# Editing an antibody against ribosomal silencing factor RsfS

The target was ribosomal silencing factor RsfS from Gleimia: MAISAQAREILDIAVAASEAKLGINPVALEVTDRMPFTDVFLVVSAESPRQVNAIANEIVDELIKHGHKRAKMEGKDEASWILVDCRDVIVHVMLDEKREFYALERLWADAPEVPIEVTPR

The starting antibody Fv, numbered sequentially along each chain, was: VH: QVQLQESGPGLVKPSETLSLTCTVSGGSSDILYYFLGWIRQPPGKGLEWIGSIYFGGRAYYNPSLKSRVTISVDTSKNQFSLKMNSMTAADTAVYYCARNDYTMDLEKGLTVSLYFDYWGQGTLVTVSS VL: QSALTQPPSVSGAPGQRVAISCTGSSAKVEALDLVHWYQQLPRTAPKLLIYGNNKRPSGVPDRFSGSQSGTSASLVITGLQPEDEADYFCQSWDSSLKISVFGTGTKVTVL

Predicted structure:
Amino acid sequence: MAISAQAREILDIAVAASEAKLGINPVALEVTDRMPFTDVFLVVSAESPRQVNAIANEIVDELIKHGHKRAKMEGKDEASWILVDCRDVIVHVMLDEKREFYALERLWADAPEVPIEVTPR
Amino acid sequence: QVQLQESGPGLVKPSETLSLTCTVSGGSSDILYYFLGWIRQPPGKGLEWIGSIYFGGRAYYNPSLKSRVTISVDTSKNQFSLKMNSMTAADTAVYYCARNDYTMDLEKGLTVSLYFDYWGQGTLVTVSS
Amino acid sequence: QSALTQPPSVSGAPGQRVAISCTGSSAKVEALDLVHWYQQLPRTAPKLLIYGNNKRPSGVPDRFSGSQSGTSASLVITGLQPEDEADYFCQSWDSSLKISVFGTGTKVTVL
């Protein structure tokens, strides 16, 4: 197991929050070999900028509620890509139509996937 | 409002072990989300990073010092410790602890970098018979 | 143990502009990505001045600015004041080696 217990807790909260706001195709990548503070990238997409904001806000709200008060957002391209930084886990919330263009998953294609619980759709 | 204070002996004999403590106050919950780093500065010289440690236990060390350095954390006391074995006169320096934070740039595939946002006042350690 | 290269000293009269370069070794640093700067007043601890190339922490005057291009970064002080006389260090994180590297330091003298 390559990720910490704290990273697992943060990841599970973020995944649940994303699912609550109907995040599309969440994928968790283990990045411990390449990142100084971060164990996991969670990548999720949405159909509109409003939904991107909703997912990101829900993730931040739930992380703060569970004691992860450093959780903060950085936006790009008018909510076409929002990063939620919780140090051990970084969440990338993107417009689905731009997910392939940003190519984050291709840049990290060799990173192992981390198991997550996702509601089938 | 975060404050960092180094403490420990000012004099160490050659071949002995240096033991320093960094006490963090004014921000107990914040310490869980930052690395703490140790940096030293020989008198009149530049800065040398020794190592950094996160409360979760992930640590990074200067490769040139790694064989004789251990950094540890005591979460119950909000304290970070530095132990450095086999001290010599070349290790005479001011030793700083500093809070280690990070920044990112999303361009060209996400670039991450670490920096030191708050520093202790430093403690002079002299290695002498 | 590599260090980032800085000029040993620069000087300027009050009100003038000075610039300090920070350069990675050409063999080891293909690009100097995110650079941080520290001011060290005499007999004091270093203080963060600029992080992430060009971001100023709260309380740092806007006459301090930073930039990065290629393998080099620069700290610029405009409107130089007597209290700016200090040592200045750049620093970066080498993500492939997982180390922090400081620059050699630059003494700024106010004439």

Every structure and binding outcome here was predicted by computation, and none was measured.

## The CDR-H3 loop and its neighbours

The first mutant combined L to V at heavy position 106, L to H at heavy position 110 and W to L at light position 93. Heavy L106 had rested on target K76 and L83, heavy L110 on target F41, and light W93 on target P36. Predicted affinity fell far below that of the starting design, which remained the current lead. The complex could not be modelled reliably. Weakening three hydrophobic contacts at once may have been responsible, but no edit could be singled out.

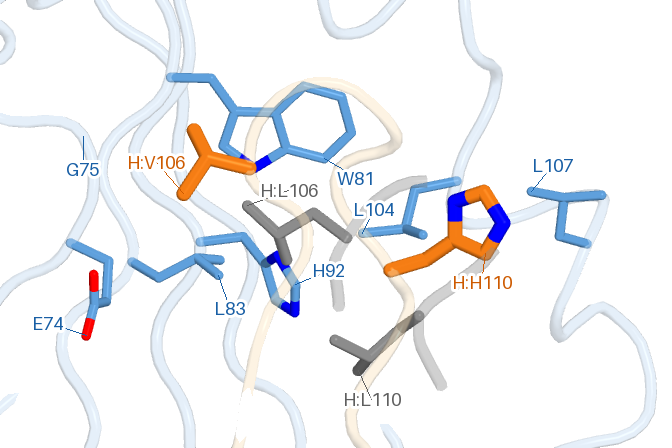
L to H at heavy position 110 and L to V at heavy position 106, with old side chains gray, new ones orange and target residues, including W81, L83 and H92, blue. In every panel, a dashed line is a polar contact in that particular model; only those that persist from model to model count as bonds in the text.

The next mutant paired Y to R at heavy position 33 with Y to D at heavy position 102. Heavy Y33 had touched target H68, R70 and R87, with a backbone hydrogen bond to R87. Heavy Y102 had lain against target F37, D85 and R87 and hydrogen-bonded to D85. The pair was predicted to impair binding severely. No dependable structure emerged, though each edit plausibly brought like charges together: arginine near target R70 and R87, and aspartate near target D85.

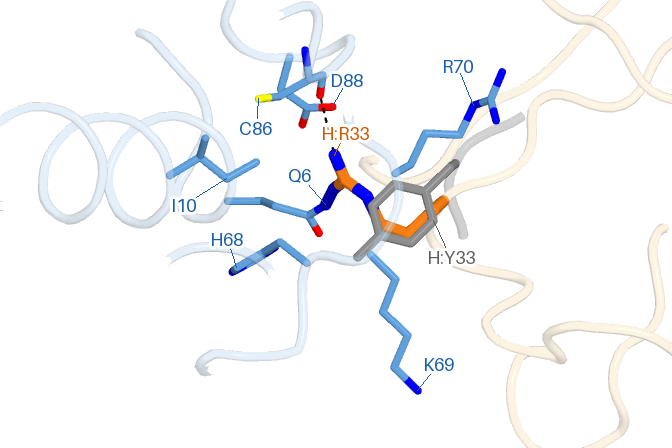
Y to R at heavy position 33, with target H68, K69 and R70.

L to N at heavy position 114 replaced a leucine that sat against target P36 and F37. Predicted affinity was lower, and the binding geometry was uncertain. A polar amide probably made a poor partner for the two nonpolar rings on this target loop.

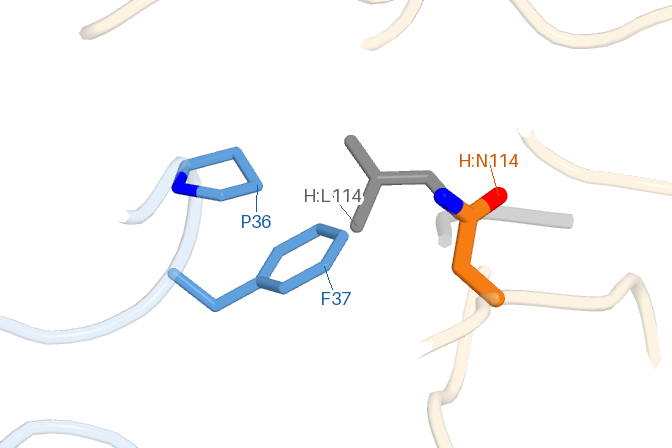
L to N at heavy position 114, with target P36 and F37.

L to V at heavy position 114 altered the same contact with target P36 and F37. Predicted affinity was essentially unchanged, so the current lead kept its leucine. Valine reached only F37, while heavy F35 gained a contact with target R87. Taken with the asparagine result, this suggested that nonpolar character mattered more here than exact size.

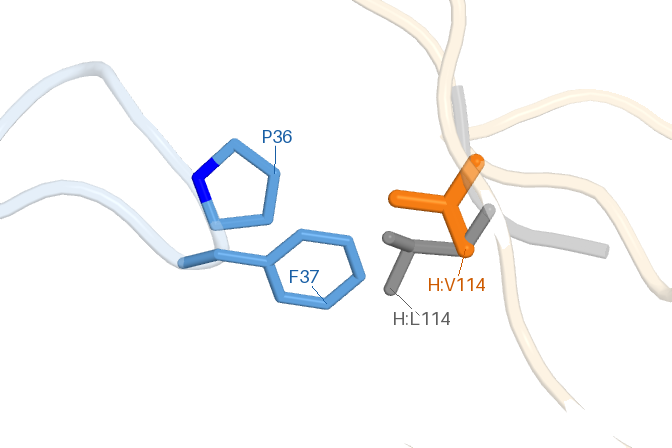
L to V at heavy position 114, with target P36 and F37.

## The target's strands and the loop around R87

Y to N at heavy position 33 came together with L to F at heavy position 110. The tyrosine had contacted target H68, R70 and R87, and the leucine target F41. Predicted affinity rose, and this mutant became the current lead. Heavy F110 spread across target F41, W81, L83 and H92. Heavy N33 kept only the backbone hydrogen bond to target R87, and heavy D101 lost its salt bridge to that arginine. Fuller coverage of the largely hydrophobic strand surface may have outweighed those losses, although neither edit was tested alone.

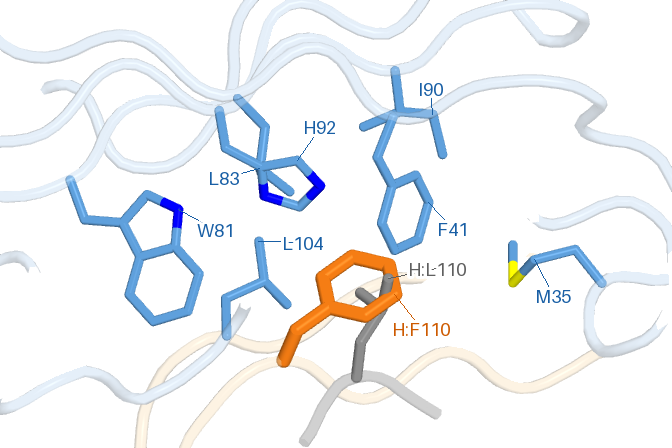
L to F at heavy position 110, with target F41, W81, L83 and H92.

Three heavy-chain edits followed: N to W at position 33, F to Y at position 55 and Y to Q at position 102. Heavy N33 had bonded to target R87, heavy F55 had touched target Q6, and heavy Y102 had covered target F37, D85 and R87. Predicted affinity was lower, and the edits were dropped. Heavy W33 made broad contact, including with target I10, H68 and R70, while heavy Y55 only grazed target Q6. Heavy Q102 still hydrogen-bonded to target D85 but lost the ring's packing, a possible cost that new contacts elsewhere did not repay.

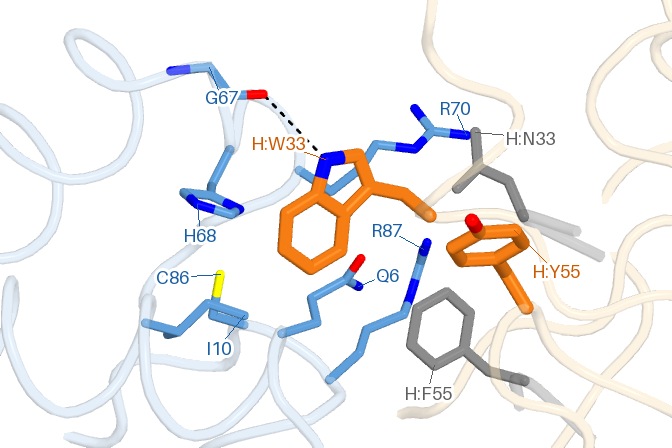
N to W at heavy position 33 and F to Y at heavy position 55, with target Q6, I10, H68, R70 and R87.

Y to P at heavy position 102 changed only the tyrosine lying on target F37, D85 and R87. Predicted affinity fell sharply, and no trustworthy placement was found. Proline could offer neither the aromatic surface nor the hydroxyl, and it may also have distorted CDR-H3.

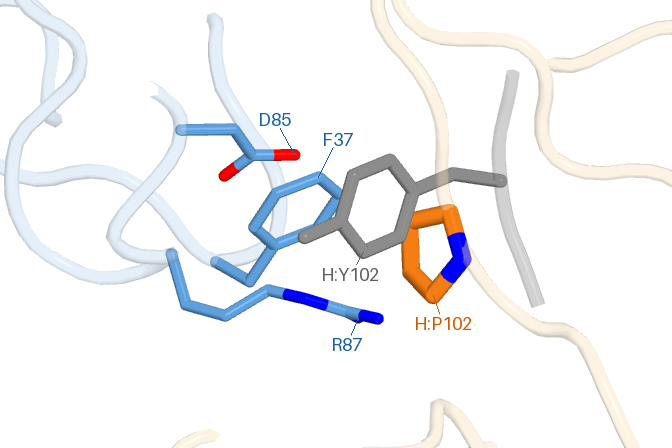
Y to P at heavy position 102, with target F37, D85 and R87.

Another heavy-chain mutant carried F to V at position 35, Y to E at position 102 and G to W at position 109. Heavy F35 and Y102 had both leaned on target F37, with the tyrosine also bonding to target D85, and heavy G109 had brushed target W81. Predicted affinity was far lower than for the current lead. Heavy V35 touched target F37 and R87, and heavy W109 hydrogen-bonded to target H92, but heavy E102 engaged neither target F37 nor D85. Repulsion from D85 was a plausible cause, though the accompanying edits left it unproven.

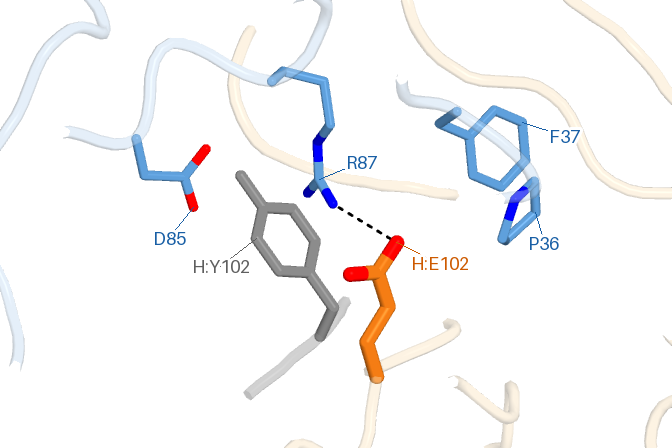
Y to E at heavy position 102, with target P36, F37, D85 and R87.

## Around target P36, F37 and W81

Y to G at heavy position 60 took away a CDR-H2 ring that had rested on target P36. The edit was predicted to improve binding and joined the current lead. Glycine made no lasting contact with the target, so the contacts did not explain the gain.

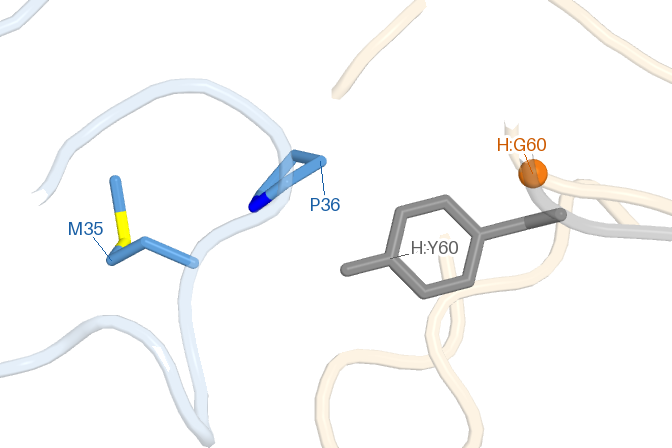
Y to G at heavy position 60, with target M35 and P36.

L to S at heavy position 106 replaced a leucine that by then lay on target W81 and L83. Predicted affinity held about level, and leucine stayed. Serine touched both residues and added a hydrogen bond to the backbone of W81, perhaps offsetting its smaller nonpolar surface.

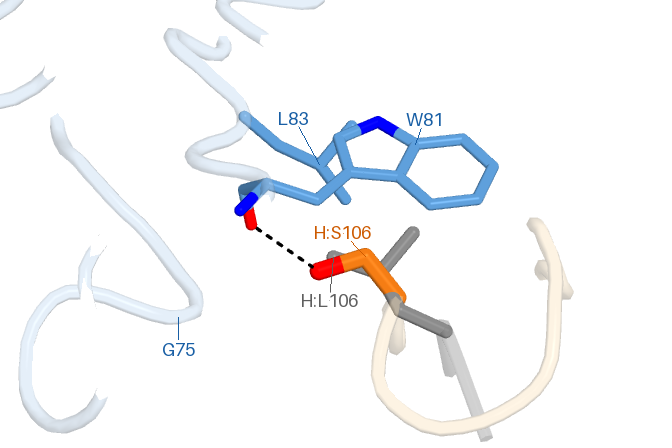
L to S at heavy position 106, with target G75, W81 and L83.

The next edits were Y to D at heavy position 34, F to K at heavy position 35 and S to E at light position 95. Heavy F35 had pressed on target F37, whereas heavy Y34 and light S95 had only skimmed target R87 and R34, respectively. Together they were predicted to impair binding and were not kept. Heavy K35 still touched target F37, but neither new acid formed a salt bridge. Heavy R58 lost its salt bridge to target D39, which may have contributed.

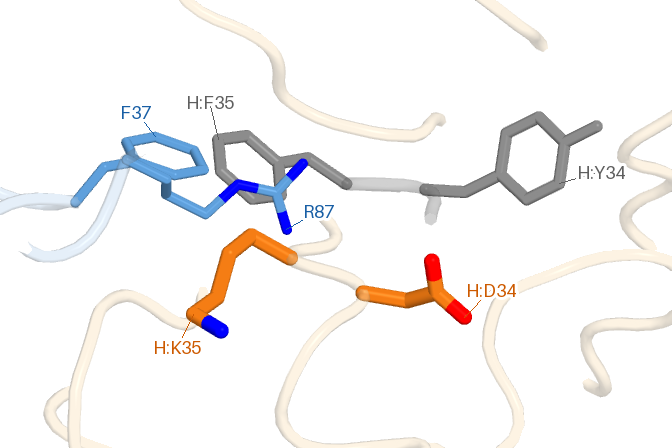
F to K at heavy position 35 and Y to D at heavy position 34, with target F37 and R87.

## CDR-H3 across the strands and helix

F to N at position 35, M to F at position 104 and E to S at position 107 were then combined in the heavy chain. Heavy F35 had contacted target F37, heavy M104 had lain on target L83 and D85, and heavy E107 had made a backbone hydrogen bond with the target's own Y102. Predicted affinity was higher, making this the current lead. Heavy F104 kept the methionine's partners and added target E74 and I90, while heavy N35 and S107 made only glancing contact. Heavy F55 also settled against target F37 and R87. The ring at heavy position 104 may have fitted the strands better, but its share of the gain was not isolated.

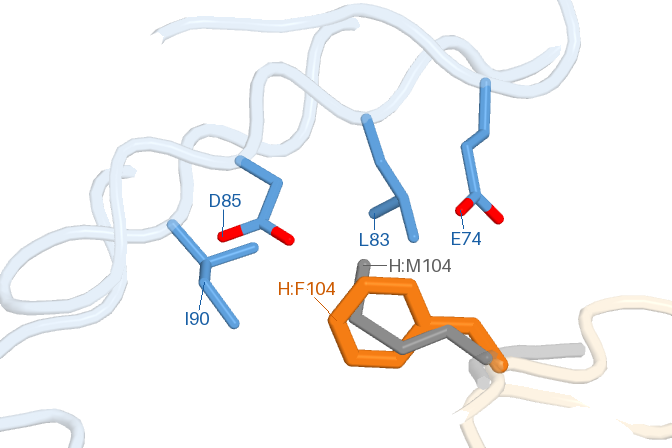
M to F at heavy position 104, with target E74, L83, D85 and I90.

Y to K at heavy position 102 exchanged the tyrosine that touched target F37 and hydrogen-bonded to target D85. Predicted affinity barely moved, and the current lead retained tyrosine. Lysine lay against F37 and formed a salt bridge with D85. Apparently it could do both of tyrosine's jobs, which no earlier replacement here had been seen to do.

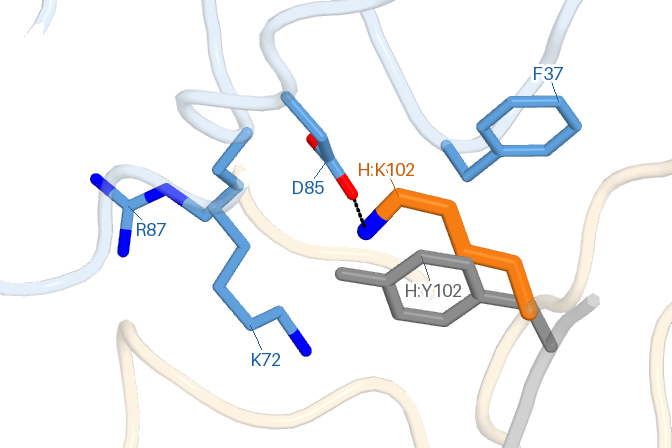
Y to K at heavy position 102, with target F37, K72, D85 and R87.

F to M at heavy position 110 replaced the ring covering target F41, W81, L83 and H92. Predicted affinity rose, and the edit was carried forward. Methionine kept target W81 and H92, gave up F41 and L83, and reached target L104 in a helix. Heavy G109 gained a backbone hydrogen bond with target W108, and heavy T111 met target M35 and W108. The flexible side chain probably let this stretch of CDR-H3 settle toward the helix.

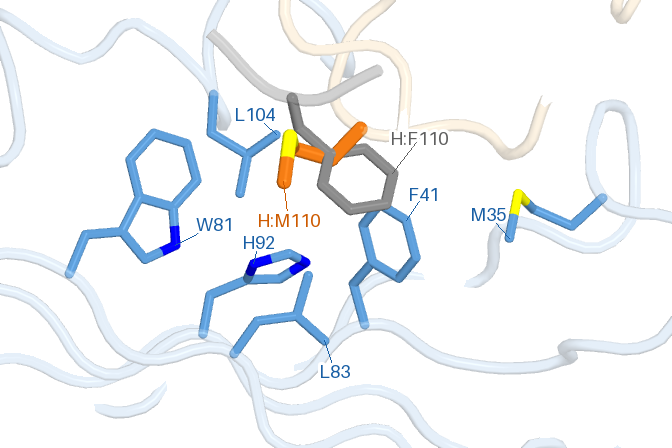
F to M at heavy position 110, with target F41, W81, L83, H92 and L104.

## The interface as a whole

That mutant was the best design overall, with far higher predicted affinity than the start. It carried heavy N33, N35, G60, F104, S107 and M110, with the light chain unchanged.

Its sequence was: VH: QVQLQESGPGLVKPSETLSLTCTVSGGSSDILNYNLGWIRQPPGKGLEWIGSIYFGGRAGYNPSLKSRVTISVDTSKNQFSLKMNSMTAADTAVYYCARNDYTFDLSKGMTVSLYFDYWGQGTLVTVSS VL: QSALTQPPSVSGAPGQRVAISCTGSSAKVEALDLVHWYQQLPRTAPKLLIYGNNKRPSGVPDRFSGSQSGTSASLVITGLQPEDEADYFCQSWDSSLKISVFGTGTKVTVL

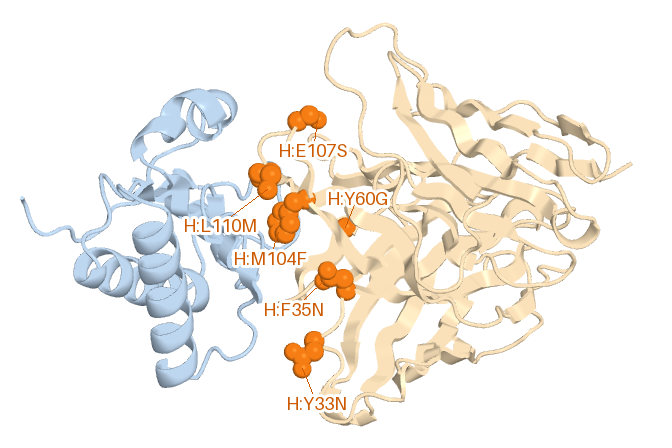
The whole final complex, with the target pale blue, the binder pale orange and side chains that differ from the start as orange spheres.

The predictions favored an interface carried by heavy CDR-H3. Heavy position 110 did best with a flexible hydrophobic side chain against target W81, H92 and L104. Phenylalanine at heavy position 104, over target L83 and I90, belonged to a favorable combination. Heavy position 102 appeared to need both contact with target F37 and a polar bond to target D85, as tyrosine or lysine supplied. Heavy position 114 suited leucine or valine, heavy position 106 accepted leucine or serine, and heavy position 60 did better with glycine than tyrosine. Around this core, heavy R58 paired with target D39, while light W93 and K98 held the target loop from T32 to P36.

The predictions argued against proline at heavy position 102 and asparagine at heavy position 114. Acids at heavy position 102, and new charges at heavy positions 33 to 35, also looked unfavorable, although they were tried only alongside other edits.